# Reshaping an Antibody Interface on a DUF6950 Domain

The target is the DUF6950 domain-containing protein from *Ascidiaceihabitans*, possibly one domain of it.

Target sequence: MTFTRLPDWRKHLLAYLQQTARTPFEEGLNDCALFVAGGVLAMTGHDFAAPYRGQYSTTVGGMRLLRDNGFADHIALAKSHLPTKPLAFANVGDAAVMPSSDGPALGIVQGPNVYVLAPSGLAHLPLTNATEILGV

Parent antibody Fv, heavy and light chains, each numbered sequentially from its first residue: VH: QVQLQESGPGLVKPSETLSLTCTVSGYSISSDVVLNWIRQPFGKGLEWMGYIYLSGTTDFNPSLKNRVTISRDTSKNQFSLKLSSVTAADTAVYYCARYSAGQGIAYWGQGTTVTVSS VL: DIQMTQSPSSLSASVGDRVTITCRASQDLSDFVNWYQQKPGKAPKLLIYYSDSLESGVPSRFSGSGSGTDYTFTISSLQPEDIATYFCQQSVYYPATFGGGTKLEIK

Predicted complex (target, then binder):
Amino acid sequence: MTFTRLPDWRKHLLAYLQQTARTPFEEGLNDCALFVAGGVLAMTGHDFAAPYRGQYSTTVGGMRLLRDNGFADHIALAKSHLPTKPLAFANVGDAAVMPSSDGPALGIVQGPNVYVLAPSGLAHLPLTNATEILGV
Amino acid sequence: QVQLQESGPGLVKPSETLSLTCTVSGYSISSDVVLNWIRQPFGKGLEWMGYIYLSGTTDFNPSLKNRVTISRDTSKNQFSLKLSSVTAADTAVYYCARYSAGQGIAYWGQGTTVTVSS
Amino acid sequence: DIQMTQSPSSLSASVGDRVTITCRASQDLSDFVNWYQQKPGKAPKLLIYYSDSLESGVPSRFSGSGSGTDYTFTISSLQPEDIATYFCQQSVYYPATFGGGTKLEIK
């Protein structure tokens, strides 16, 4: 693990999720690619997406920026910072790779559910949908 | 109301395979659960043996040296444990259990005692 | 494997006493510690999860606290029905591990 959780990480994560639920979806600021990085920032104080935040305004622009920095997608970026762990050891605050019709997405584990950020807002899906867990 | 119940032979000879079944009621095992086997040698602490996830993915305690297999039969709402090459050290109470991420193990079977003896 | 060092291994106390049991982990567990009660001949029962969250239906005299490597389980006022063995548990690191247990008896 590259990062250590803050003593009050539970409070910070809850506040982040509540704020995200109220914040409009916006590419480059509050989008599915930045969602997990924002959670990690709230829990640890470190933002592995800092080079990308605010640097694009379209999906294509964000993908190009990732590829220019050597990452195929936002999941590859997250995996470069967060270790893989067994599915059964998923804990609140860990990241989950979730299948979707638009390709794999990242979410934040919250018990039996995983929160994901989509253009329609913050949604939750069963943890059992996850294909990988990344430890925070 | 979720219930788990272990079943199988209570006596197993050394070097043979211990085989247990957990029957689940009140909930479908084809749903969102992580199903575990846990054992407790007599007068000792609990030892996690392994799990099976809804996808069929399994993981096992390395201390069991690949002697463990866990499988499921969703049509019977059951999951099973096989422990090969047993010795007296495998004498224990065996529990099946349901885990929920971030909430620990809230549902346990009653336990079944397995004795390994000639 | 993560060592969960539980102390004391046994304890006698009177009804109404405050009882404290500790677990020390060999690594930081980020508050992911569970506490179980096991009565003789019965399966364990989950009391506390996530270090300090009370499982549904568990009396409020039971509580948990701690962070990092040091975790504490407390019974604020011991009752006769609390005779049991108590275990801590972690499932952050593979494989999941339990503490050695604390046998609690009433004087």

Every structure and every binding outcome described here was computed, and none was measured.

## 1. Heavy A101→L

Heavy A101, in CDR-H3, packed its small methyl side chain against target A90. The substitution put a larger, branched nonpolar side chain in its place.

The mutant was favored by the calculation and became the new parent. L101 now packed on target A88 and L127 instead of A90, while heavy W48 lost its contact with target F89. The likely gain was greasy surface: leucine offers more of it than alanine, and both of its new neighbors are nonpolar.

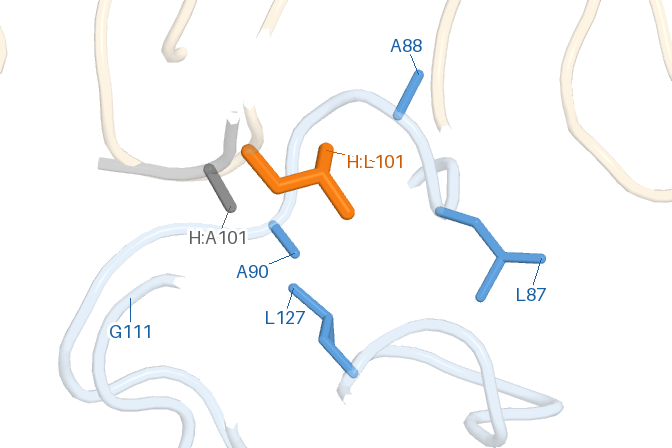
Heavy A101→L, with the old side chain in gray, the new one in orange and target residues L87, A88, A90, G111 and L127 in blue. Only one of the repeated predictions is pictured each time, with dashes for its possible hydrogen bonds; the text follows the consensus of the predictions, so the two can differ.

## 2. Light F32→Y

Light F32, in CDR-L1, lay among target R5, W9, N91 and V92. Tyrosine keeps the aromatic ring and adds a hydroxyl.

Computed binding went down sharply, and the parent was kept. The model gave no reliable placement for this mutant, so its contacts cannot be read. The added polar group is the only chemical change, and it may be poorly tolerated beside W9 and V92.

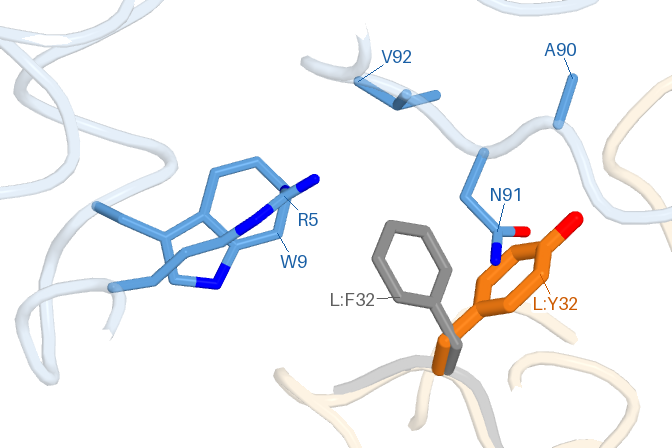
Light F32→Y, laid onto the earlier design's pose, with target residues R5, W9, A90, N91 and V92.

## 3. Light Y94→P

Light Y94, in CDR-L3, packed on target F89 in the current parent. The substitution exchanged a large aromatic side chain for the compact ring of proline.

The calculation strongly favored this mutant, which replaced the parent. P94 touched both P86 and F89 of the target. On the heavy chain, W48 and Y51 now also packed on F89, and Y53 reached A88. A small nonpolar residue probably suits this proline-and-phenylalanine surface, perhaps letting the heavy chain share F89.

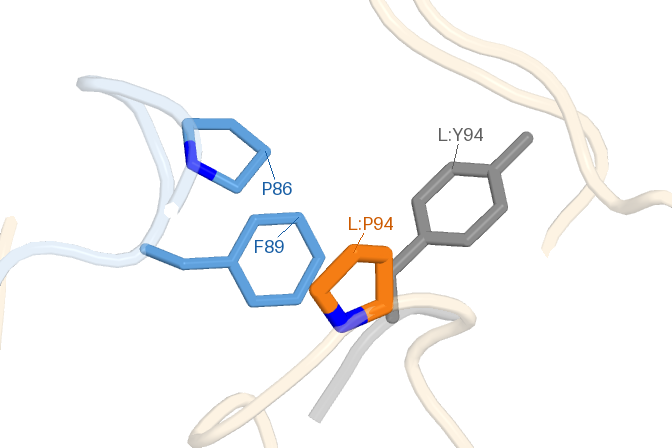
Light Y94→P, with target residues P86 and F89.

## 4. Heavy D32→T

Heavy D32, in CDR-H1, packed on target T128, which lies in a helix. Threonine is uncharged and slightly smaller.

Computed binding was essentially unchanged, and the parent stayed in place. T32 kept no lasting contact with the target. The aspartate's touch on T128 therefore seems to contribute little, and its charge does not appear to be needed.

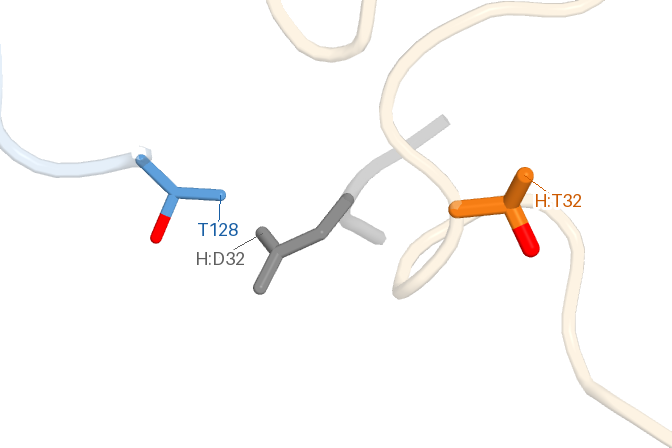
Heavy D32→T, with target residue T128.

## 5. Light F32→Y

The substitution from the second trial was repeated in the parent that now carried P94. Here light F32 packed on target W9, N91 and V92.

The mutant was again disfavored, though less severely, and was not carried forward. This time the pose could be read. Y32 still packed on W9 and N91, its side chain hydrogen-bonded to the backbone of V92, and light Y50 gained a hydrogen bond to R10. These added bonds do not explain the loss. One possibility is that the hydroxyl costs more in this largely nonpolar setting than its new bond returns.

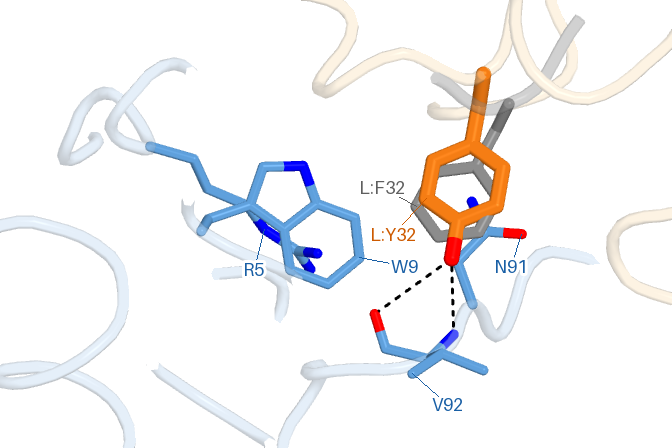
Light F32→Y in the P94 parent, with target residues R5, W9, N91 and V92.

## 6. Heavy Y53→L and L54→A, light F32→D and P94→A

Four substitutions were made together. In CDR-H2, heavy Y53 packed on target L87 and A88, and heavy L54 on T128. In the light chain, F32 packed on W9, N91 and V92, and P94 on P86 and F89.

The calculation disfavored the combination by a wide margin, and the parent was retained. L53 kept only L87, A54 lost T128, D32 kept only N91, and A94 kept only F89. Elsewhere, light Y50 exchanged W9 for V92, and light Y93 lost K85. All four changes trimmed nonpolar or aromatic contact, which probably accounts for the drop, but the trial cannot divide the blame among them.

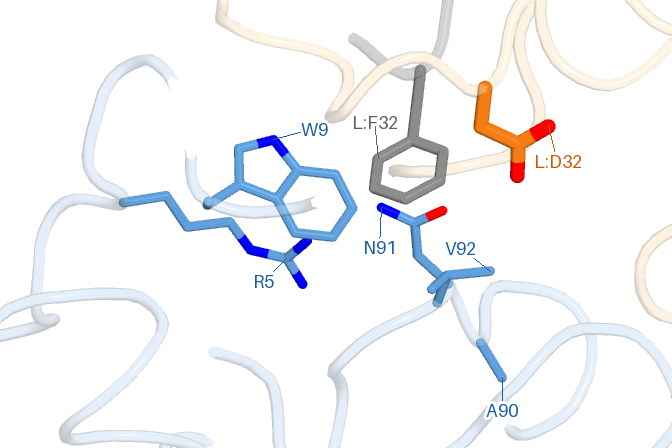
Light F32→D from the four-substitution mutant, with target residues R5, W9, A90, N91 and V92.

## 7. Heavy D32→N

Heavy D32 still packed on target T128. Asparagine has nearly the same shape but no charge.

The result was level with the parent, which remained. N32 held its contact with T128, though heavy Y53 no longer reached A88. As with threonine, removing the negative charge made no clear difference.

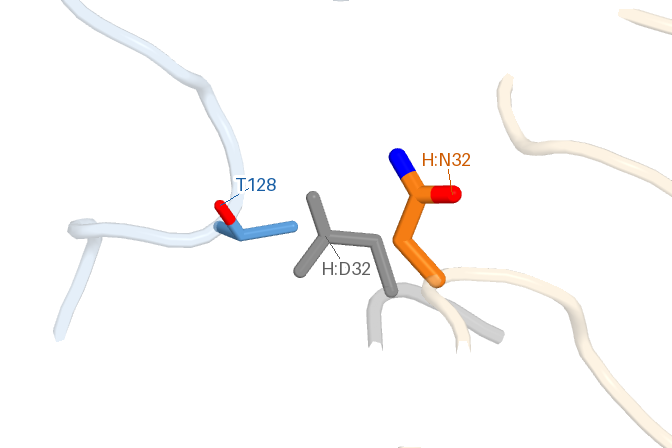
Heavy D32→N, with target residue T128.

## 8. Heavy Y99→R and light Y93→E

Two CDR-H3 and CDR-L3 tyrosines were replaced together. Heavy Y99 made only marginal contact with target A88 and N91, while light Y93 packed on K85.

Computed binding went up, and the double mutant became the parent. The side chain of R99 hydrogen-bonded to the backbone of A88. E93 left K85 and only grazed F89. Light F32 regained R5, while light S91 lost F89. The new R99 bond is a plausible source of the gain, but the two substitutions were not tested apart.

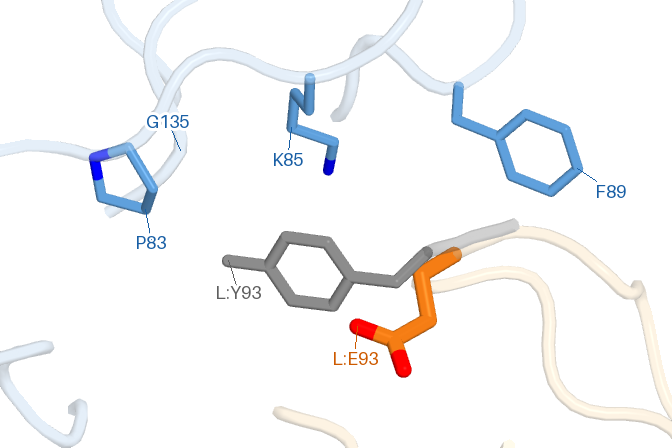
Light Y93→E from the double mutant, with target residues P83, K85, F89 and G135.

## 9. Heavy D32→E

Heavy D32, packed on target T128, was replaced by glutamate, which keeps the negative charge on a longer side chain.

The calculation neither favored nor disfavored the mutant to any clear degree, so the parent stood. E32 also packed on T128. The extra length seems to bring no benefit here.

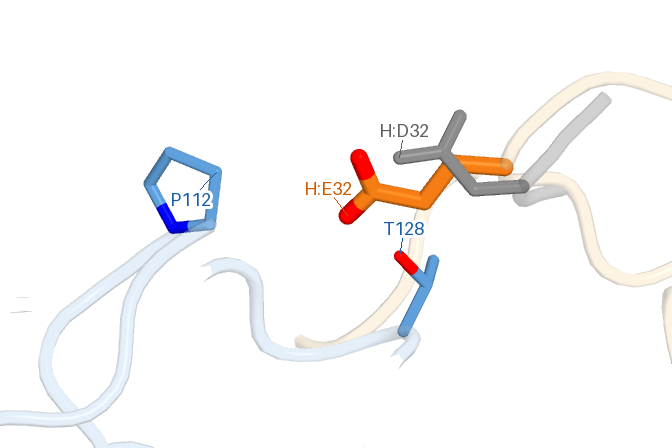
Heavy D32→E, with target residues P112 and T128.

## 10. Heavy A106→R

Heavy A106 lies in CDR-H3 but had no lasting contact with the target. Arginine added both length and positive charge.

Computed binding hardly moved, and the parent was kept. R106 made no lasting contact either, which fits a position too remote to matter much.

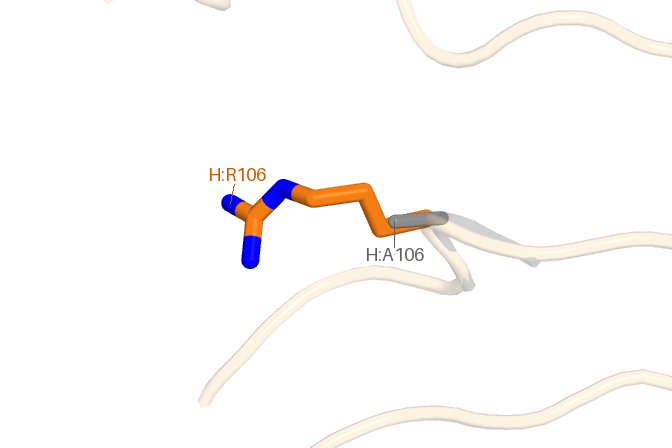
Heavy A106→R, where no target residue is close enough to be drawn.

## 11. Heavy D32→K

Lysine replaced heavy D32, reversing the charge of the residue that packed on target T128.

This mutant was disfavored, and the parent went forward unchanged. K32 still packed on T128, so lost contact is not the explanation. Neutral and negative residues had all been tolerated here, which suggests that the positive charge was the problem, although the contacts show no specific clash.

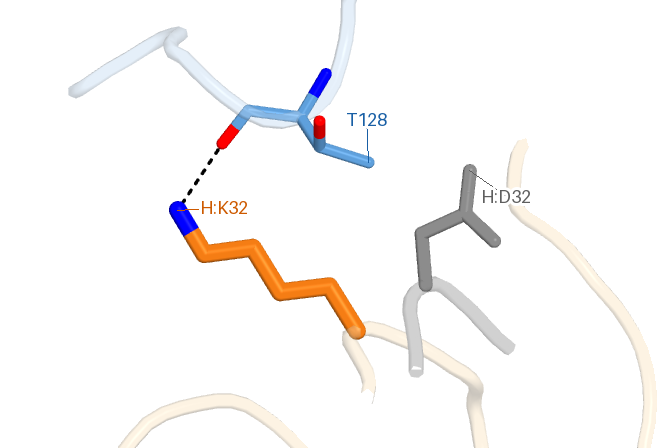
Heavy D32→K, with target residue T128.

## 12. Light V92→K

Light V92, in CDR-L3, met the target through its backbone, which hydrogen-bonded to K85. The substitution replaced a nonpolar side chain with a long, charged one.

The outcome was about even, and the parent was not replaced. K92 kept the backbone bond to K85, while heavy D32 lost T128 and light F32 lost the target's own V92. Because the backbone makes the key contact, the side chain can probably vary.

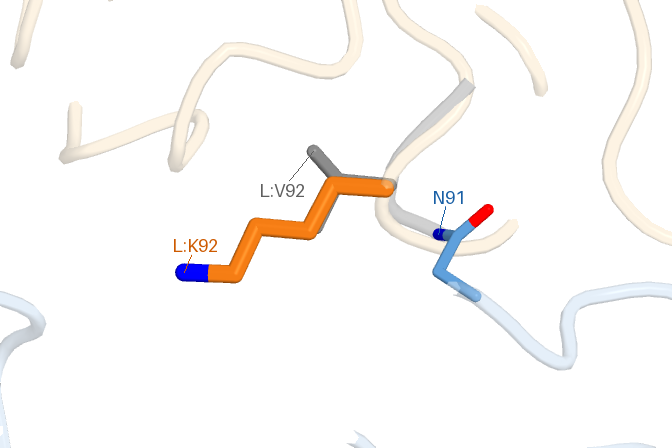
Light V92→K, with target residue N91.

## 13. Heavy Y51→R

Heavy Y51, in CDR-H2, packed on target A88 and F89. Arginine replaced its aromatic ring with a flexible, charged chain.

The calculation disfavored the mutant heavily, and the parent remained. No trustworthy pose emerged, so any new contacts are unknown. A positive charge is probably a poor substitute for an aromatic ring against alanine and phenylalanine.

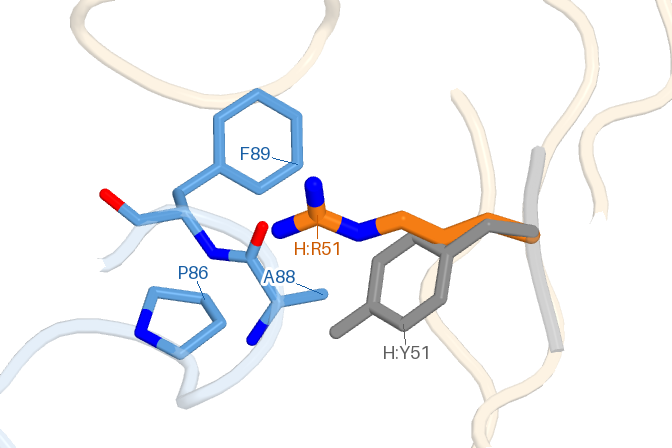
Heavy Y51→R, laid onto the earlier design's pose, with target residues P86, A88 and F89.

## 14. Heavy T58→S and G102→T, light L29→I and V92→K

Four substitutions were combined. Heavy T58 and light L29 had no lasting target contact, heavy G102 only brushed A90 and N91, and the backbone of light V92 hydrogen-bonded to K85.

The combination was favored and became the new parent. T102 packed on G111, and the backbone of K92 bonded to N91 as well as K85. S58 and I29 still touched nothing. Light D31 lost its salt bridge with R10, and light F32 lost V92. V92→K had made no clear difference alone, so the gain probably needed something more. T102's new contact is a candidate, but it was not isolated.

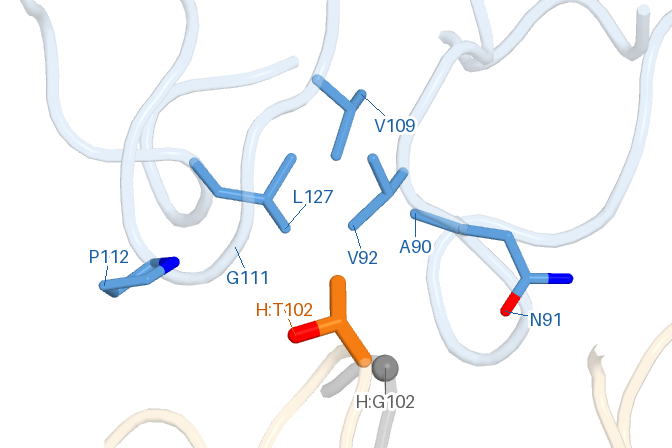
Heavy G102→T from the four-substitution mutant, with target residues A90, N91, V92, V109, G111, P112 and L127.

This last mutant was the best overall, and the calculation favored it by a wide margin over the starting antibody.

Final sequence: VH: QVQLQESGPGLVKPSETLSLTCTVSGYSISSDVVLNWIRQPFGKGLEWMGYIYLSGTSDFNPSLKNRVTISRDTSKNQFSLKLSSVTAADTAVYYCARRSLTQGIAYWGQGTTVTVSS VL: DIQMTQSPSSLSASVGDRVTITCRASQDISDFVNWYQQKPGKAPKLLIYYSDSLESGVPSRFSGSGSGTDYTFTISSLQPEDIATYFCQQSKEPPATFGGGTKLEIK

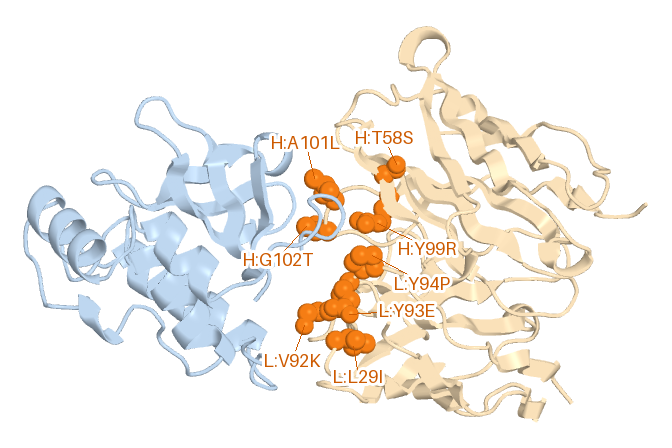
The whole final complex, with the target in pale blue, the binder in pale orange and the side chains that differ from the start as orange spheres.

## What this target wants from a binder

The predictions favor a nonpolar center facing target P86 to A90 and L127. Heavy 101 should be leucine rather than alanine, and light 94 proline rather than tyrosine. Heavy 51 should stay aromatic, since arginine fared very badly there. Light 32 should remain phenylalanine: tyrosine lost twice, and aspartate appeared only in a losing group.

Polar contacts work best around this center. Light D52 forms a salt bridge with target R10, so an acid looks sensible there, though it was never varied. Arginine at heavy 99 and threonine at heavy 102 are promising, but each arrived with other changes. At light 92 the backbone does the bonding, and either valine or lysine is acceptable.

Heavy 32 accepts neutral or negative residues, but lysine should be avoided. Heavy 106 offers little to gain, at least from arginine.